User: What surface does this minibinder cover on its target, a cupin domain protein from Pseudomonadota?
Target: MPFIDLDEVCEEFVTPKHSTAFGRLVTGEQVELGVLRYKKGEGAEPHQHPHEQIFLVLSGVVRATLGGEVRDLHKGQVMHVPPNLLHGIRILEDAEVISAKGIVDGVGHRI
Starting binder: QRRRFRPTRETAEILLEQSGSAEAAIEWYEDWSEGPPPDGEDAEEDRERYAETVRNIRELAGLLQ

Backbone model:
Amino acid sequence: MPFIDLDEVCEEFVTPKHSTAFGRLVTGEQVELGVLRYKKGEGAEPHQHPHEQIFLVLSGVVRATLGGEVRDLHKGQVMHVPPNLLHGIRILEDAEVISAKGIVDGVGHRI
Amino acid sequence: QRRRFRPTRETAEILLEQSGSAEAAIEWYEDWSEGPPPDGEDAEEDRERYAETVRNIRELAGLLQ
């Protein structure tokens, strides 16, 4: 289906191994788009993956730790995660984000 | 129903490998672990999970020596 209404996509825990992210995924062939929600105190444990990822904050506050740097991200701010770079996040205020992630062997966020 | 972080030896391995020393890995992890507790969560329980990861880093660094 080339046209997708996110309201018809079921929410799920998208990366339960490392993360508390809960939301909706649209899976393409080379990229996957997630619209994800987090509650204060949630986040993603330090981890790495071969998938390139671009992470945009739509609301709330996200503390991103990336390659030895720490930044609090607010609405409109972006984290770019190159392949295999150590990163993690902590949610400081309930947040909604867009996460674009590459697909490796048919898998994007669901690792 | 909220998912919780689970301490793993994999997390400790990645931190140690990417940081180059136990001291650097622990500093990275502690920087990441700072912040408010999860809503409806016991902060003690989270602190215990974080301490376990730090112990795993130290143990792994000792085995690699």
């Amino acid at each position: 289906m080339p046209f997708i209404d996110l309201d018809e996509v079921c929410e799920e825990f998208v990366t339960p191994k490392h993360s508390t992210a809960f939301g909706r995924l649209v899976t393409g062939e080379q990229v996957e788009l997630g619209v994800l929600r987090y509650k204060k105190g949630e986040g993603a444990e330090p981890h790495q993956h071969p998938h390139e990822q671009i992470f945009l904050v739509l609301s709330g506050v996200v503390r991103a730790t990336l390659g030895g740097e720490v930044r609090d991200l607010h609405k409109g701010q972006v984290m770019h995660v190159p392949p295999n770079l150590l990163h993690g996040i902590r949610i400081l205020e309930d947040a909604e984000v867009i996460s674009a992630k590459g697909i490796v062997d048919g898998v994007g966020h669901r690792i | 129903q909220r998912r919780r972080f689970r301490p793993t030896r994999e997390t400790a391995e990645i931190l140690l490998e990417q940081s180059g020393s136990a001291e650097a890995a622990i500093e990275w992890y502690e920087d990441w672990s700072e912040g408010p507790p999860p809503d409806g969560e016991d902060a003690e329980e989270d602190r215990e999970r974080y301490a376990e990861t730090v112990r795993n880093i130290r143990e792994l660094a000792g085995l690699l020596q």

Model: It covers the target's strands around Ala44 and Arg90 and the loops bearing Lys17, Pro46 and Leu86. Two binder helices and nearby loops make the contacts. Every structure and binding effect here is computed, not measured.

User: Trial 1 makes E10R, G35M, P37G and D39Y. Which way does predicted affinity shift?

Model: Neither way, so the start remains the incumbent, the best design so far. Reversing the charge at position 10 removes a salt bridge to the target's Lys17, while the three loop positions contribute little before or after. The binder shifts and its Thr11 gains a hydrogen bond to the target's Pro46 backbone, perhaps offsetting the losses.

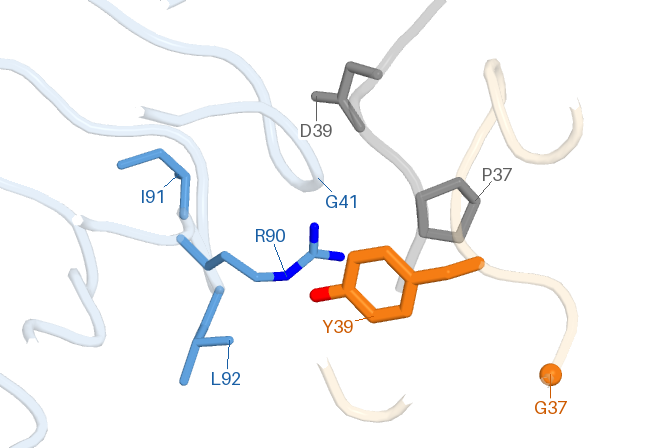
D39Y and P37G near the target's Gly41 and Arg90, with the old binder overlaid on the new pose, old side chains gray, new ones orange and target residues blue. Only one of the repeated predictions is pictured each time, with dashes for its possible hydrogen bonds; some don't hold up in repeat predictions, and the text doesn't count them.

User: Does trial 2, with T11N, W32F, P36F and D39W, bind more tightly or more loosely?

Model: More loosely, by prediction, with no reliable placement. The incumbent's Trp32 lies across the target's Ala44 to Pro46 and Gly88 to Arg90, hydrogen bonding to the backbone. Phenylalanine is smaller and lacks the ring NH, a plausible cost, though four substitutions share the blame.

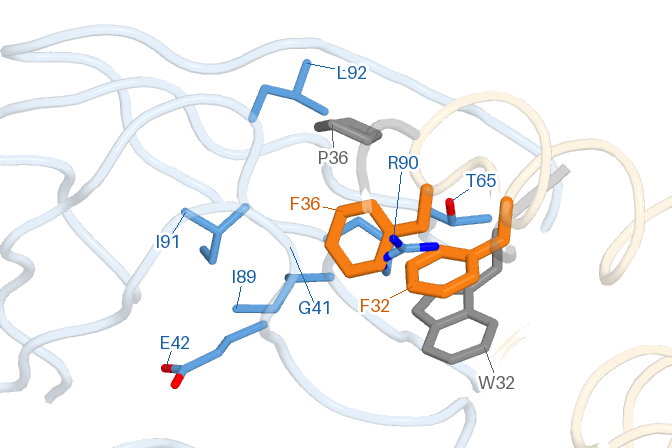
W32F and P36F overlaid on the earlier pose, near the target's Ile89, Arg90 and Leu92.

User: Do L15Y and E34V in trial 3 reduce the binder's hold?

Model: Yes, the predicted hold is reduced, and the pose is uncertain. Leu15, on the binder's first helix, rests against the target's Pro46, where tyrosine may be too bulky. Valine also removes a loop charge near the target's Arg63 and Arg90.

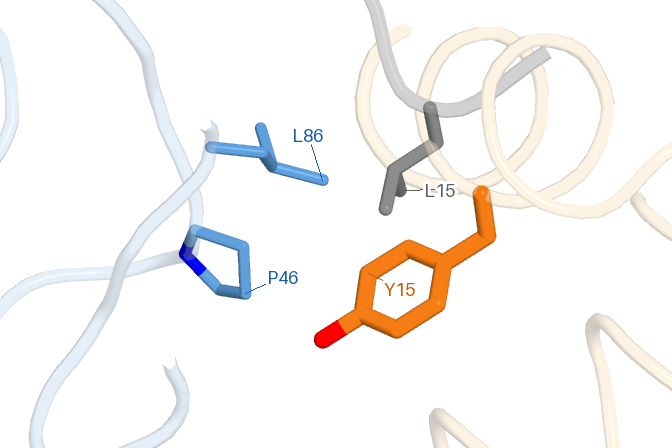
L15Y beside the target's Pro46 and Leu86.

User: Would R2H, R3M, Y29V and D31N in trial 4 compromise the hold?

Model: Likely so, and no convincing complex emerges. The incumbent's Arg3 meets the target's Thr20, and its Tyr29, on the second helix, covers Pro46. Valine may be too short to replace that ring. Positions 2 and 31 start with only glancing contacts.

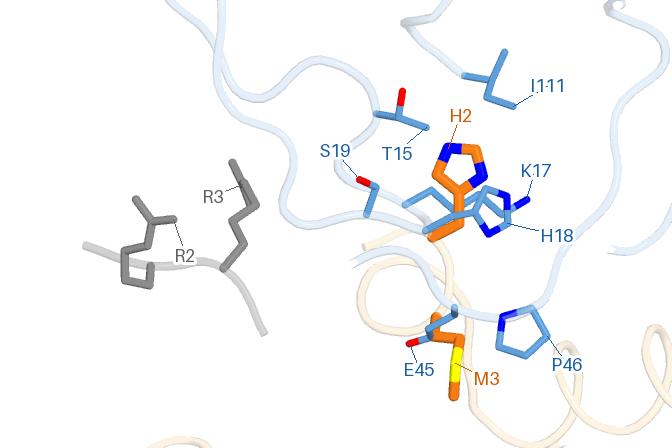
R2H and R3M overlaid on the earlier pose, near the target's Lys17, His18 and Ser19.

User: Which way do Y29D, W32H, P36Q and Y50Q move affinity in trial 5?

Model: Downward, in the prediction, without a settled pose. The incumbent's Tyr29 and Trp32 both press on the target's Pro46, and its Pro36 on Lys40 and Leu92. More polar replacements probably suit this packing poorly. Tyr50, on the binder's third helix, only grazes the target.

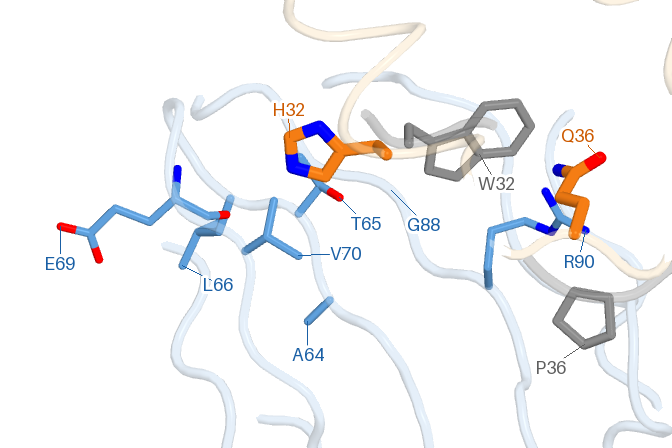
W32H and P36Q overlaid on the earlier pose, near the target's Thr65, Gly88 and Arg90.

User: Is trial 6, with R2K, E10K, I14G and P38S, tighter or looser?

Model: It is predicted to be looser and cannot be placed reliably. Lysine replaces the acid that pairs with the target's Lys17, but trial 1 tolerates a similar reversal. Glycine is another suspect, since it removes Ile14's packing against the target's Gln48 and tends to destabilize helices.

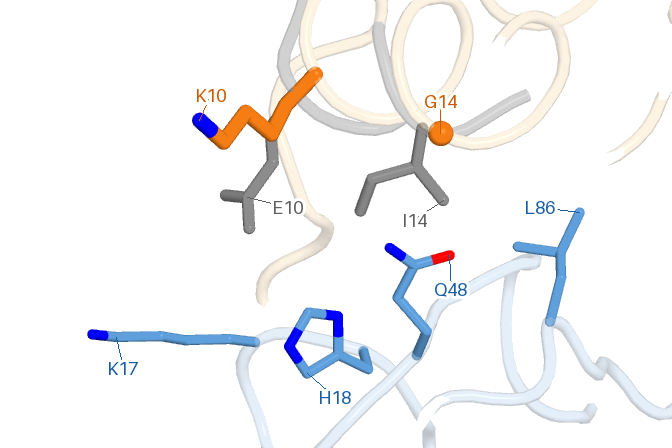
I14G and E10K near the target's Lys17 and Gln48.

User: Do W32K and P37E in trial 7 weaken the hold?

Model: Yes, the modelled hold weakens and the pose is unresolved. The binder's Pro37 hardly reaches the target, so suspicion falls on position 32. Lysine lacks tryptophan's broad, flat face and would put a positive charge near the target's Arg90.

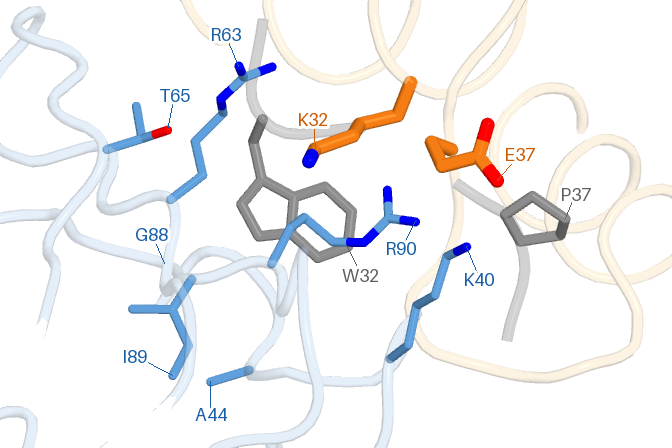
W32K and P37E overlaid on the earlier pose, near the target's Lys40, Ala44 and Arg90.

User: Would Q18E in trial 8 compromise the hold?

Model: Unlikely; the predicted hold stays about the same, and the incumbent stands. Glutamate, similar in shape to glutamine, keeps this first-helix position's hydrogen bond to the target's Gln48, though contact with Leu86 is lost.

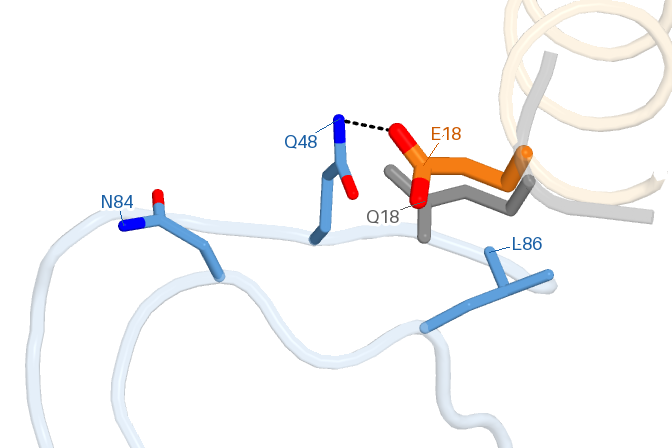
Q18E near the target's Gln48, Asn84 and Leu86.

User: Where do R3V, R6Y, I14L and Y29I send affinity in trial 9?

Model: Predicted affinity drops, with no dependable pose. The substitutions alter side chains that meet the target's Thr20, Gln48 and Pro46, plus one that skims Glu45. All three variants lacking the binder's Tyr29 fare worse, suggesting its ring matters, but none changes it alone.

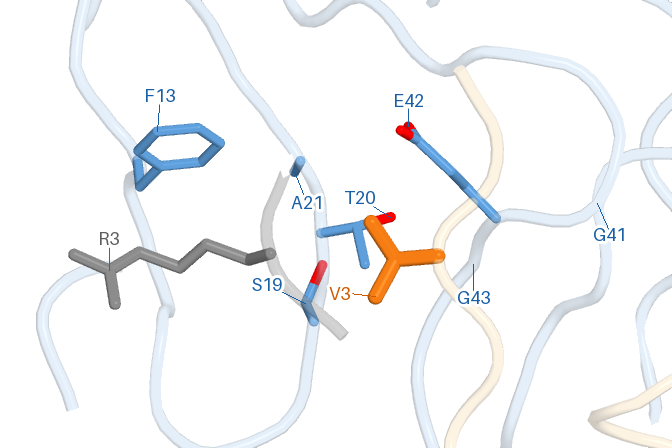
R3V overlaid on the earlier pose, near the target's Phe13, Ser19 and Thr20.

User: Does trial 10, with I14E and D46E, bind more tightly or more loosely?

Model: More tightly, by prediction, so it becomes the incumbent. Glu14 still lies against the target's Gln48, a polar neighbor. On the binder's third helix, Asp46 has no lasting contact, whereas glutamate, one carbon longer, forms a salt bridge with the target's Arg90. The binder's Arg6 also gains a hydrogen bond to the target's Pro46 backbone. Either substitution could be responsible.

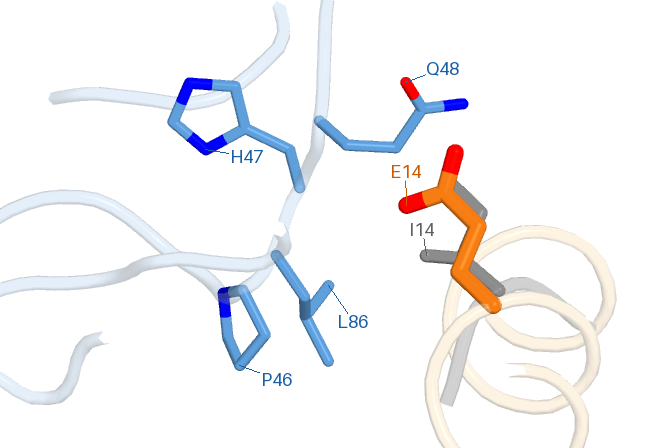
I14E near the target's His47 and Gln48.

User: Does F5S in trial 11 reduce the hold?

Model: Yes, the computed hold is reduced and the placement becomes doubtful. Phe5, in the binder's N-terminal loop, spans the target's Lys17, His18, Ser19 and Glu45. Serine is probably too small to cover that surface.

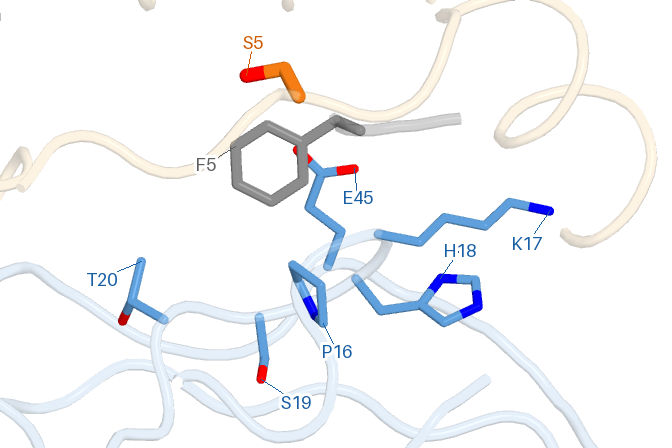
F5S near the target's Lys17, His18, Ser19 and Glu45.

User: Would R3F in trial 12 compromise the hold?

Model: Unlikely; the predicted hold tightens, making this the incumbent. Like arginine, phenylalanine at this loop position touches the target's Thr20, but it adds the target's Phe13. Packing between the aromatic side chains may explain the gain.

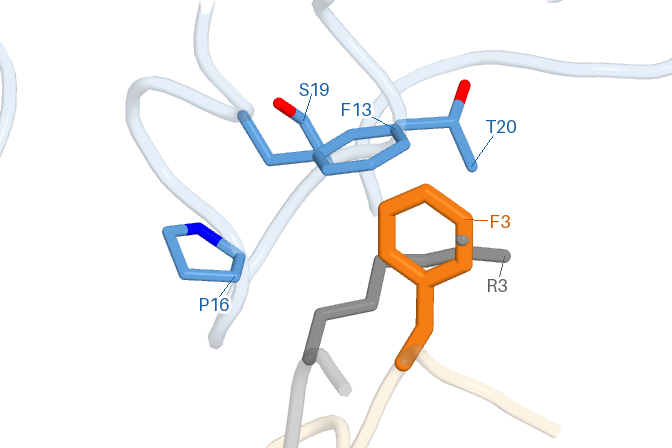
R3F near the target's Phe13 and Thr20.

User: Which way does affinity go with R4V, T8A, L15I and D31T in trial 13?

Model: Upward, in the prediction, and all four carry forward. The incumbent's Leu15 now touches the target's Leu86, while isoleucine reaches both Leu86 and Pro46, perhaps fitting this nonpolar patch better. Binder position 31 keeps its contact with the target's Val70, position 4 stays marginal and position 8 stays clear. No single substitution can take the credit.

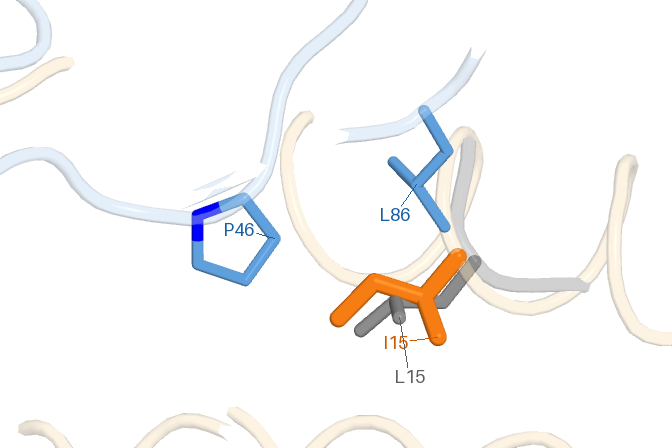
L15I beside the target's Pro46 and Leu86.

User: Is T53V in trial 14 tighter or looser?

Model: Tighter, as modelled, and it becomes the incumbent. Neither residue at this third-helix position steadily touches the target, so direct contacts do not explain the gain. Elsewhere, the binder's Arg2 gains a backbone hydrogen bond to the target's Gly43, despite nearing the like-charged Arg90, and the binder's Phe3 leaves Phe13 and Thr20.

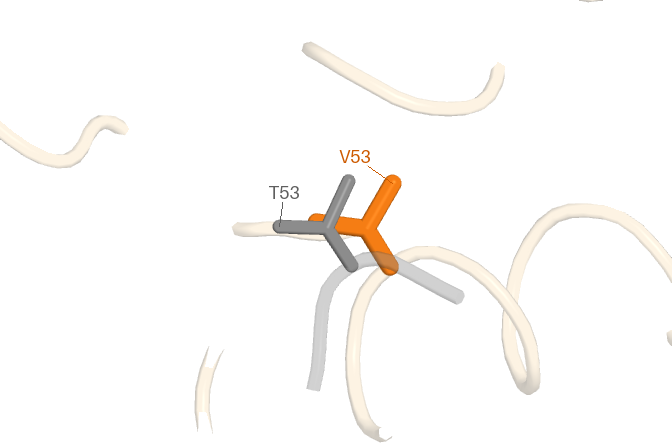
T53V, with no target residue close enough to be drawn.

User: Does T11V in trial 15 reduce the hold?

Model: Yes, the predicted hold is reduced. Both side chains on the first helix merely brush the target's Glu45 and Pro46, leaving the cause unclear. Valine lacks threonine's hydroxyl, and the binder's Pro36 loses its packing against the target's Lys40 and Gly41.

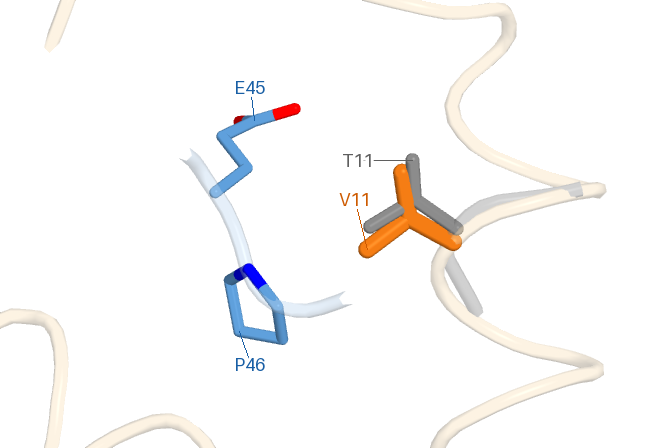
T11V near the target's Glu45 and Pro46.

User: Would P7A and P36A in trial 16 compromise the hold?

Model: Yes, it is expected to loosen. Binder position 7 has no lasting contact either way. Pro36 nestles against the target's Lys40, Gly41 and Leu92, whereas alanine only skims Arg90. That lost packing may be the cause, though removing either proline could also make its loop more flexible.

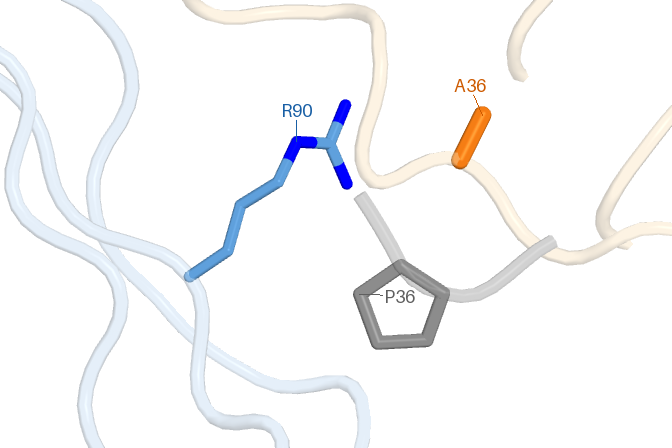
P36A near the target's Arg90, with the old binder overlaid on the new pose.

User: Which design is best overall?

Model: The one from trial 14, carrying R3F, R4V, T8A, I14E, L15I, D31T, D46E and T53V. It is predicted to bind far better than the start, with a confidently modelled interface.
Final binder: QRFVFRPARETAEEILEQSGSAEAAIEWYETWSEGPPPDGEDAEEERERYAEVVRNIRELAGLLQ

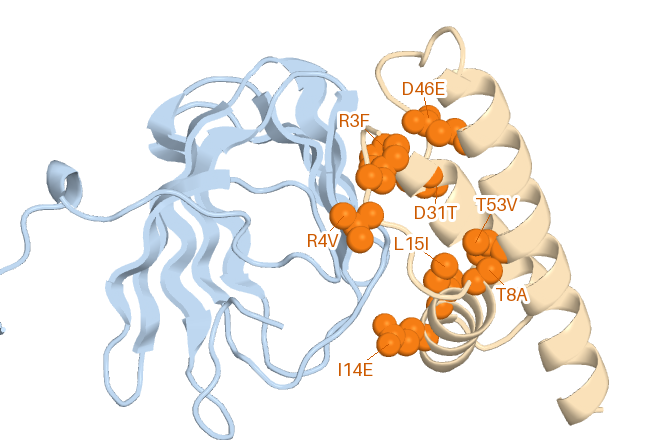
The final complex, with the target pale blue, the binder pale orange and side chains that differ from the start as orange spheres.

User: What does this target want from a binder?

Model: The predictions favor covering the target's Pro46 and its surroundings with the binder's Trp28, Tyr29, Trp32 and a compact nonpolar residue such as Ile15. Trp32 makes the broadest contact and hydrogen bonds to the backbone of the target's Ala44 and Ile89. In the binder's loops, they favor phenylalanine at positions 3 and 5 and proline at 36.

Polar side chains at binder positions 14 and 18 suit the target's Gln48. Glu46 arrives with a predicted gain, although the final model lacks its salt bridge and pairs the binder's Arg49 with the target's Glu45. Valine is favored at binder position 53 and threonine at 11, for unclear reasons.

The predictions argue against serine at binder position 5 and valine at 11. They also discourage replacing Tyr29, Trp32 or Pro36, or putting tyrosine at 15, though that evidence comes only from combined substitutions.